# Fitting a nanobody to a UPF0033 domain-containing protein

The nanobody in this tutorial covers a patch of helix and strand on its target, a UPF0033 domain-containing protein. The helical part offers arginines and a proline, while the strand mixes nonpolar side chains with glutamates.

Target sequence: MSQEQQMDETADRQLDITAETCPMTFVRTRLALDRMQPGEVLQVLMKGEEPRRNVPRTATEQGHTVLEMVELPEGLTRLRLRKGPA

Starting nanobody: QVQLQESGGGLVQPGGSLRLSCAASGFTISDAYMSWVRQAPGEGREWVSGIIADIDLKDYADSVKGRFTIARDNVKNTLYLLMDSLKSDDTAVYYCAKASRFYRPGSIDYLDSWGQGTQVTVSS

Every structure and every effect on binding here comes from computation, with no experiment behind it. Residues are numbered sequentially along each chain, not by an antibody scheme. All changes are in the binder's loops, CDR1 to CDR3, and target residues are always marked as such. Each mutant is made from, and compared with, the best design so far.

## I52M and L57I

Are I52M and L57I bad news for binding?

Prediction: No, neither good nor bad. In CDR2, I52 only grazes target M69, whereas methionine rests against target M69 and P56. I57 keeps the leucine's contact with target P56. Nearby, D54 packs against target R53 but loses its salt bridge to target R52, perhaps cancelling any gain. The starting design stays.

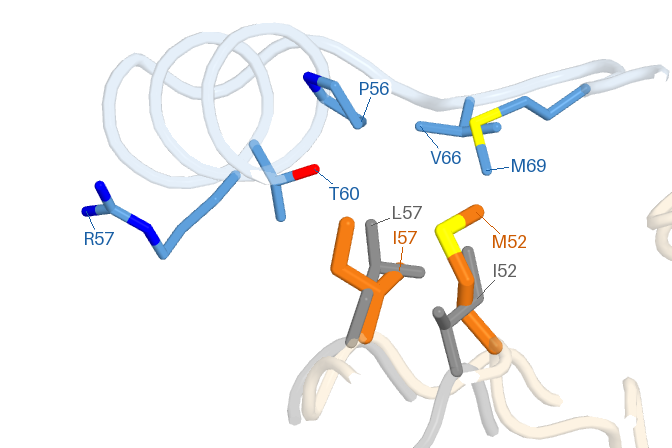
L57I and I52M near target P56 and M69, with old side chains gray, new ones orange and target residues blue. These views use one predicted model apiece and draw its polar contacts as dashes; a bond that most other predictions lack is treated as absent in the text.

## I55E and R104N

Do I55E and R104N make the nanobody bind better?

Prediction: No, it binds far worse. I55 lies against target R53, P56 and R57, and R104 in CDR3 forms a salt bridge with target E68. The mutant cannot be placed reliably, but it plausibly misses both nonpolar packing and charge pairing.

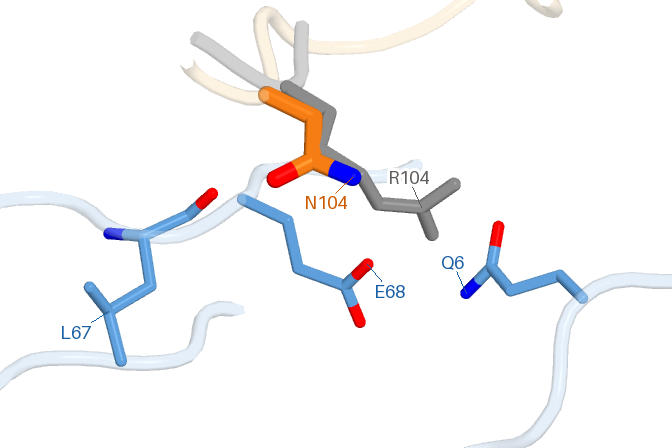
R104N laid onto the earlier pose, near target Q6 and E68.

## Y33A and L57W

Is the Y33A, L57W mutant worth pursuing?

Prediction: No, it binds far worse. Alanine removes the CDR1 ring that touches target M69 and E71, while tryptophan adds bulk beside target P56. No dependable structure shows which matters more.

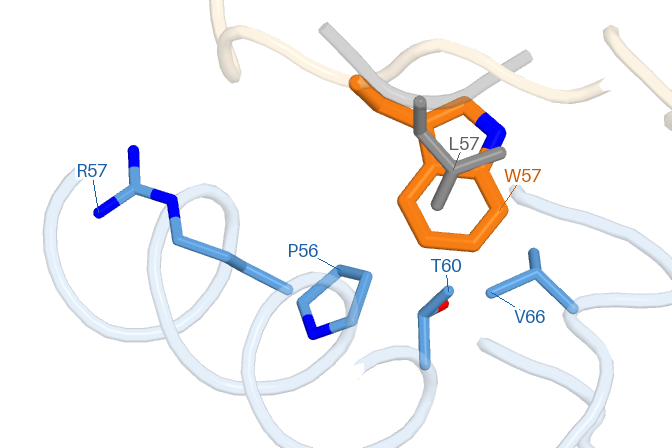
L57W near target P56, T60 and V66.

## I55Y and R101Q

Is the I55Y, R101Q mutant a weaker or stronger partner?

Prediction: Much weaker, it appears. Y55 still meets target R53 and R57 but leaves target P56. In CDR3, Q101 keeps the backbone pairing with target E71, without the arginine's extra hydrogen bond and packing there. The salt bridge from D54 to target R52 also goes.

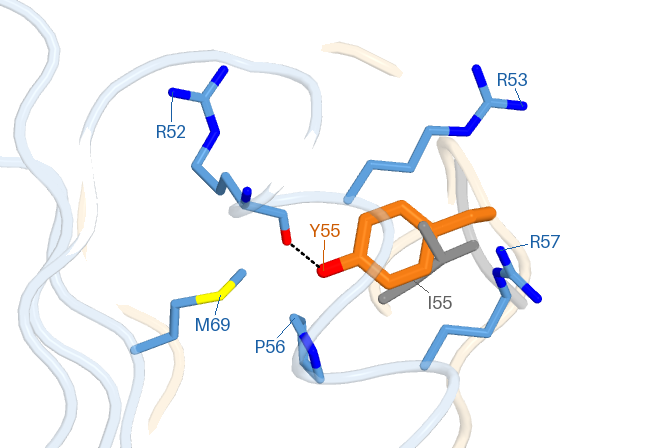
I55Y beside target R53, P56 and R57.

## I55L and Y103F

What do I55L and Y103F do to complex formation?

Prediction: It is strongly disfavored. Both changes look mild: leucine reshapes the side chain on target P56, and Y103 bonds to target M69 through its backbone, which phenylalanine shares. No convincing pose emerges, and the old contacts do not explain the loss.

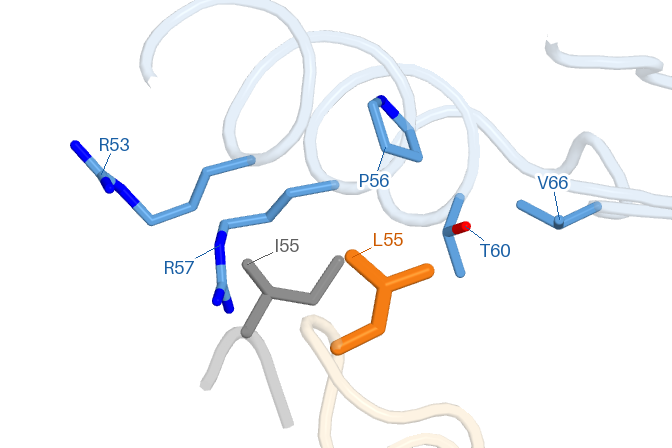
I55L near target R53, P56 and R57.

## L57I and I108L

Do L57I and I108L harm binding?

Prediction: No, it stays about the same. Either side chain at position 57 touches target P56, and position 108 in CDR3 has no lasting target contact before or after.

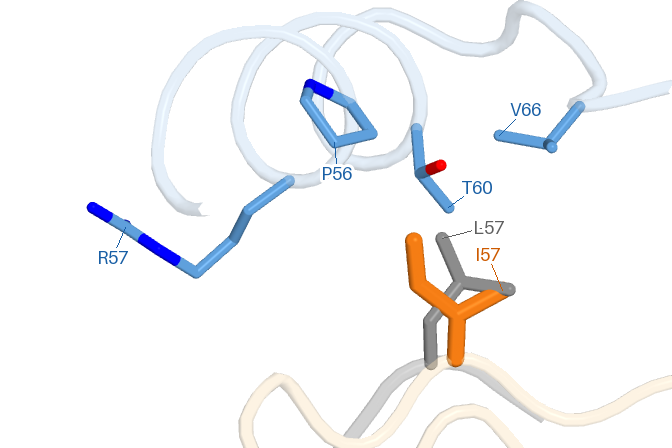
L57I beside target P56 and T60.

## L57K and Y110R

Does binding improve with L57K and Y110R?

Prediction: No, it drops sharply. Lysine puts a charge where leucine meets the nonpolar ring of target P56, which may be costly. Y110 in CDR3 has no steady contact to lose, and the mutant's placement is uncertain.

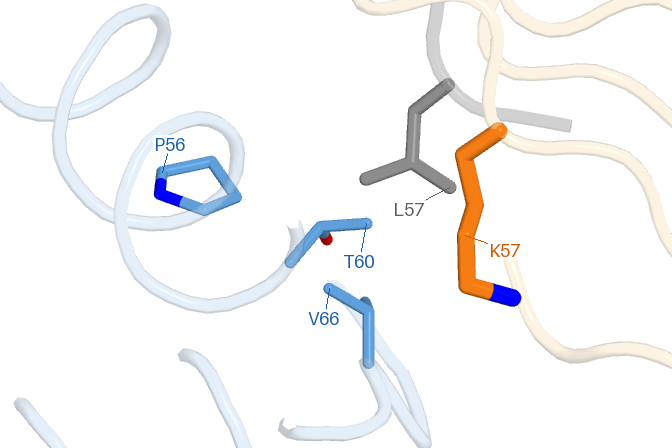
L57K near target P56, T60 and V66.

## F102Y and Y103I

Are F102Y and Y103I worth keeping?

Prediction: No, the mutant binds far worse. Y102 retains packing on target V70 and adds a hydrogen bond to target E68. I103 keeps the backbone bond to target M69 and packs there too. However, the binder shifts and Y33 leaves target M69 and E71, so local gains need not improve the whole.

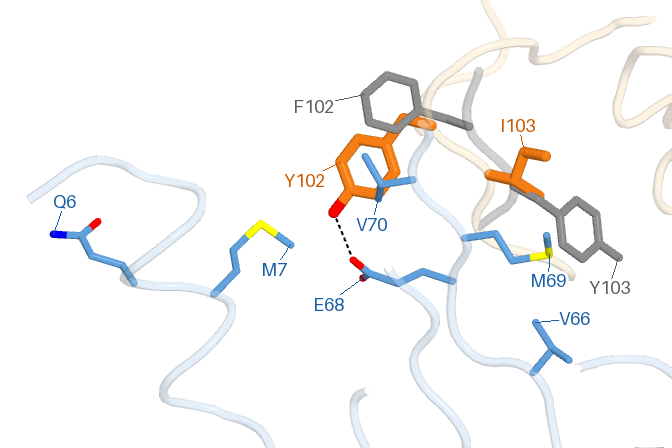
F102Y and Y103I along target E68, M69 and V70.

## Y33W and D109E

Do Y33W and D109E make a weaker or stronger partner?

Prediction: A much weaker one. W33 holds target M69 but gives up the tyrosine's hydrogen bond and packing with target E71, and L57 loses target P56. In CDR3, E109 escapes the aspartate's likely repulsion from target E4, apparently without compensating.

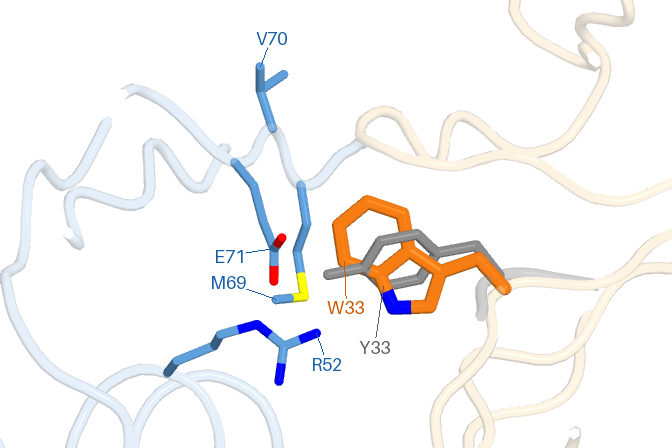
Y33W near target M69 and E71.

## Y33F and R101H

How do Y33F and R101H affect complex formation?

Prediction: It is strongly disfavored. The binder adopts a different pose. F33 moves from target M69 and E71 to target E68 and V70, while H101 bonds to the target backbone at L67 and M69 instead of E71. This alignment along the strand seems a poorer fit.

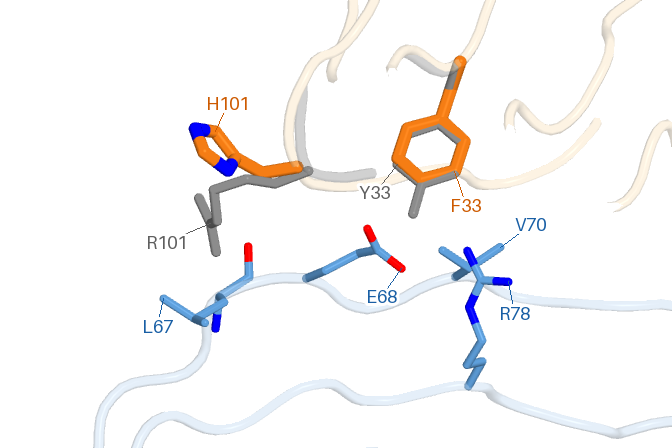
Y33F and R101H near target L67, E68 and V70, with the old binder laid onto the new pose.

## D54S and L57Y

Are D54S and L57Y bad news for binding?

Prediction: No, good news: it binds better. S54 surrenders the salt bridges to target R52 and R53. Y57 trades target P56 for packing on target T60 and V66, plus a hydrogen bond to that valine's backbone. Y103 also reaches target V66. These contacts may outweigh the salt bridges, which often contribute little when exposed to water. Both changes carry forward.

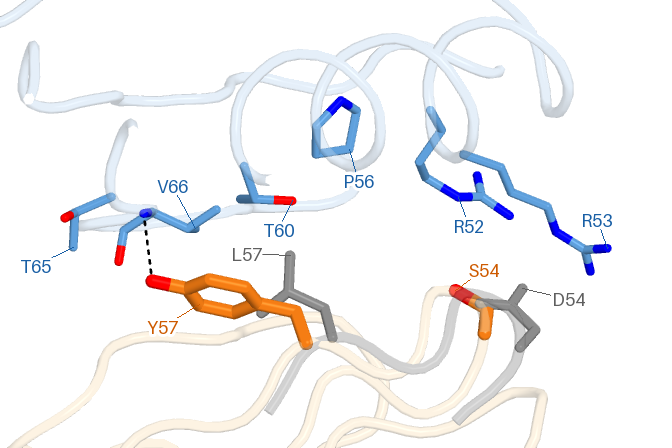
L57Y and D54S near target R52, R53, T60 and V66.

## D56G and P105V

Do D56G and P105V strengthen binding?

Prediction: No, it weakens greatly. D56 in CDR2 has no steady target contact, while P105 in CDR3 rests on target L67. Adding glycine and removing proline could loosen the loops, though there is no reliable pose to check.

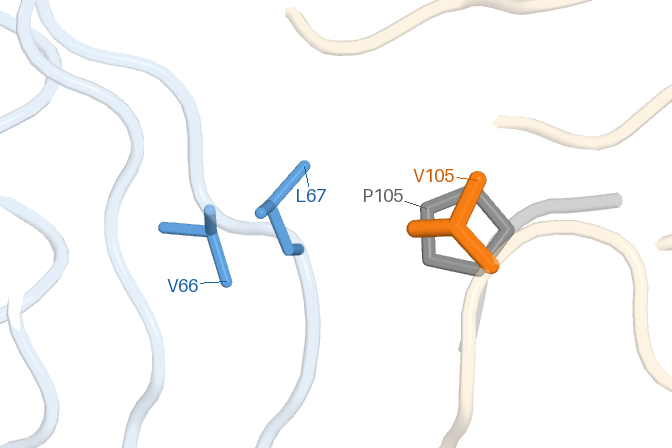
P105V beside target V66 and L67.

## Y103F and P105V

Is the Y103F, P105V mutant worth pursuing?

Prediction: No, it binds far worse. Y103 and P105 cover target V66 and L67. Altering both may disturb that nonpolar patch, but the mutant's contacts remain unresolved.

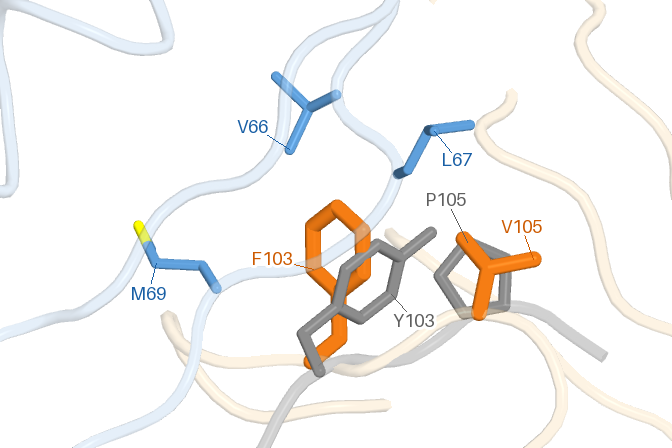
Y103F and P105V near target V66, L67 and M69.

## D56G and F102S

Is the D56G, F102S mutant a weaker or stronger partner?

Prediction: Apparently neither. Serine still touches target V70, suggesting that the ring is dispensable, and position 56 remains without steady contact. R101 loses packing and a hydrogen bond at target E71. The best design so far is unchanged.

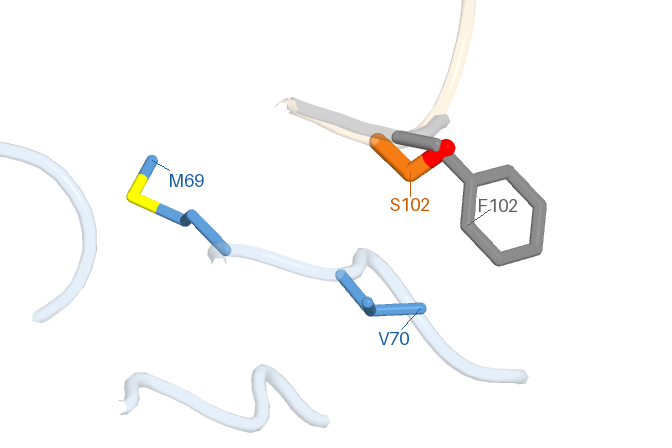
F102S beside target M69 and V70.

## Y33L and Y57R

What happens to complex formation with Y33L and Y57R?

Prediction: It is strongly disfavored. Both tyrosines combine packing with hydrogen bonding, Y33 at target E71 and Y57 at target V66. Their replacements probably cannot reproduce this, although no trustworthy pose is available.

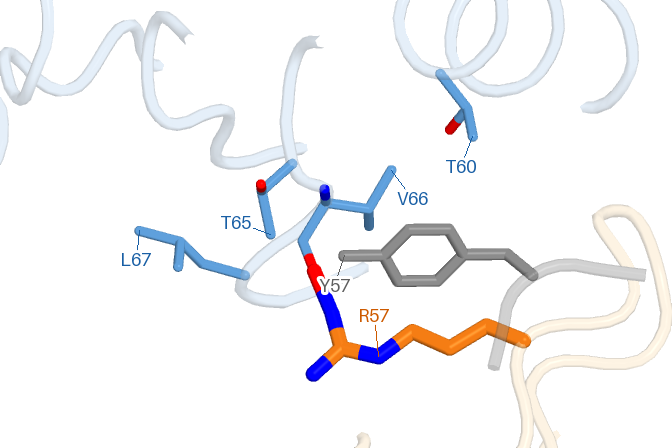
Y57R near target T60 and V66.

## Y57L and P105V

Do Y57L and P105V spell trouble for binding?

Prediction: Yes, it binds worse. L57 keeps packing on target V66 but loses the hydrogen bond there and the contact with target T60. V105 adds a backbone bond to target L67. As the binder shifts, R101 gains a salt bridge to target E71, but I55 leaves target R57 and Y103 leaves target V66.

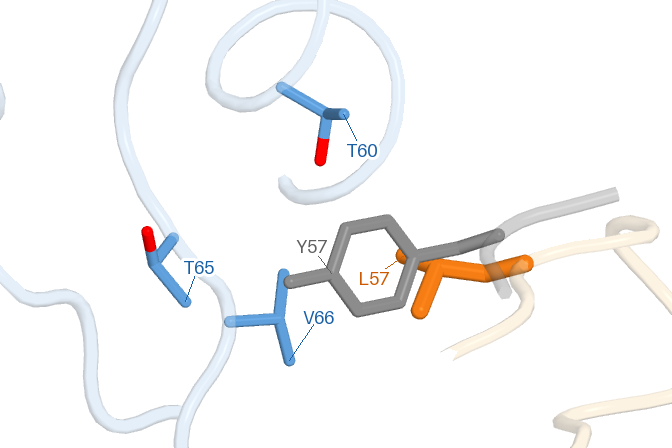
Y57L beside target T60, T65 and V66.

## I52F and Y103F

Does the nanobody bind better with I52F and Y103F?

Prediction: No, far worse. I52 sits against target M69, where a rigid ring may not fit, and Y103 touches target V66. With the mutant's pose uncertain, neither change can be singled out.

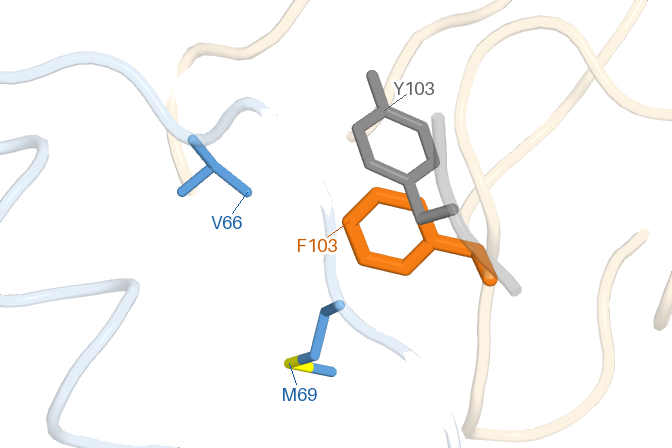
Y103F near target V66 and M69.

## F102S and Y103F

Are F102S and Y103F worth keeping?

Prediction: Yes, the mutant binds better. S102 exchanges packing on target V70 for a hydrogen bond to the backbone of target E71. F103 leaves target V66 to lie against target M69, keeping its backbone bond. The binder shifts: I55 gains target T60 and V66, R101 forms a salt bridge with target E49, and Y33 loses target M69 and E71. Neither change brings improvement in its earlier pairings, so they may work together. Both carry forward.

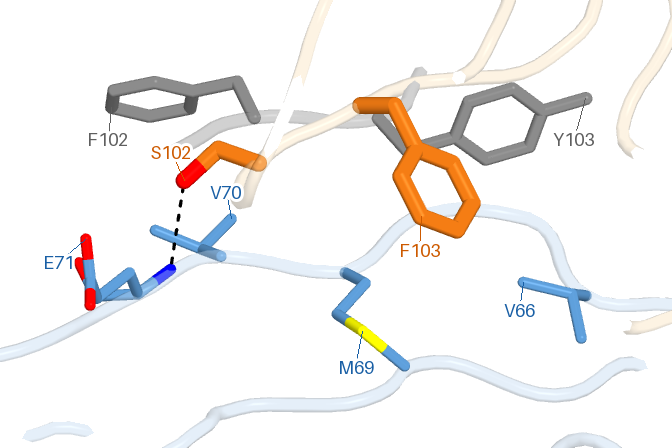
Y103F and F102S along target M69, V70 and E71.

## D56G and P105V with S102 and F103

On this background, do D56G and P105V make a weaker or stronger partner?

Prediction: Weaker, it appears. Proline only brushes the target strand, whereas valine, which has a backbone NH, bonds to and packs against target L67. G56 makes no steady contact. Despite added packing by Y57 and F103, I55 loses target T60 and Y110 loses its hydrogen bond and packing with target E68, which may cost more.

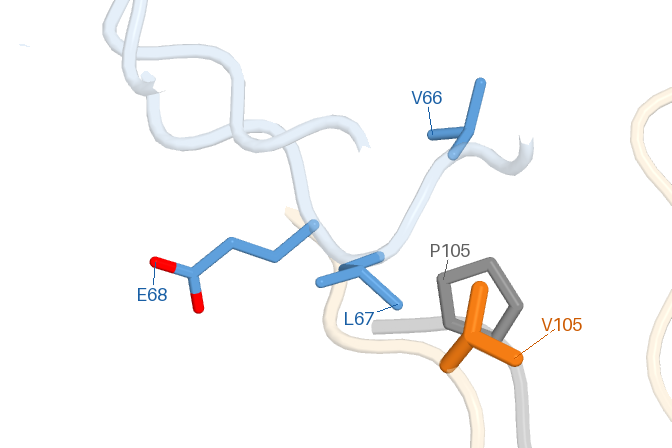
P105V near target V66, L67 and E68.

## What this target wants

The best design overall carries D54S, L57Y, F102S and Y103F. It is predicted to bind far better than the start, with a confidently modelled interface.

Final sequence: QVQLQESGGGLVQPGGSLRLSCAASGFTISDAYMSWVRQAPGEGREWVSGIIASIDYKDYADSVKGRFTIARDNVKNTLYLLMDSLKSDDTAVYYCAKASRSFRPGSIDYLDSWGQGTQVTVSS

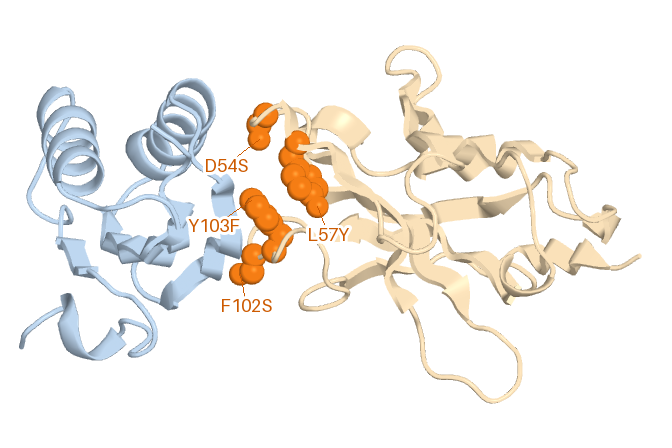
The final complex, with the target pale blue, the binder pale orange and side chains that differ from the start as orange spheres.

The predictions favor a CDR3 that hydrogen-bonds to the target strand's backbone, with small S102 at target E71 and aromatic F103 at target M69. Flanking arginines match the acidic surface: R101 pairs with target E49 and E71, and R104 with target E68, which Y110 also hydrogen-bonds.

In CDR2, they favor nonpolar, branched I55 against target P56, T60 and V66, and tyrosine at position 57 together with serine at 54.

The models argue against valine at 105, despite its extra backbone bond, against positive charge at 57, and against replacing I55, R101 or R104. Every mutant replacing Y33 also fares poorly, although its contacts disappear in the final pose. Because all changes come in pairs, these preferences are inferences, and each should be judged alongside its neighbors.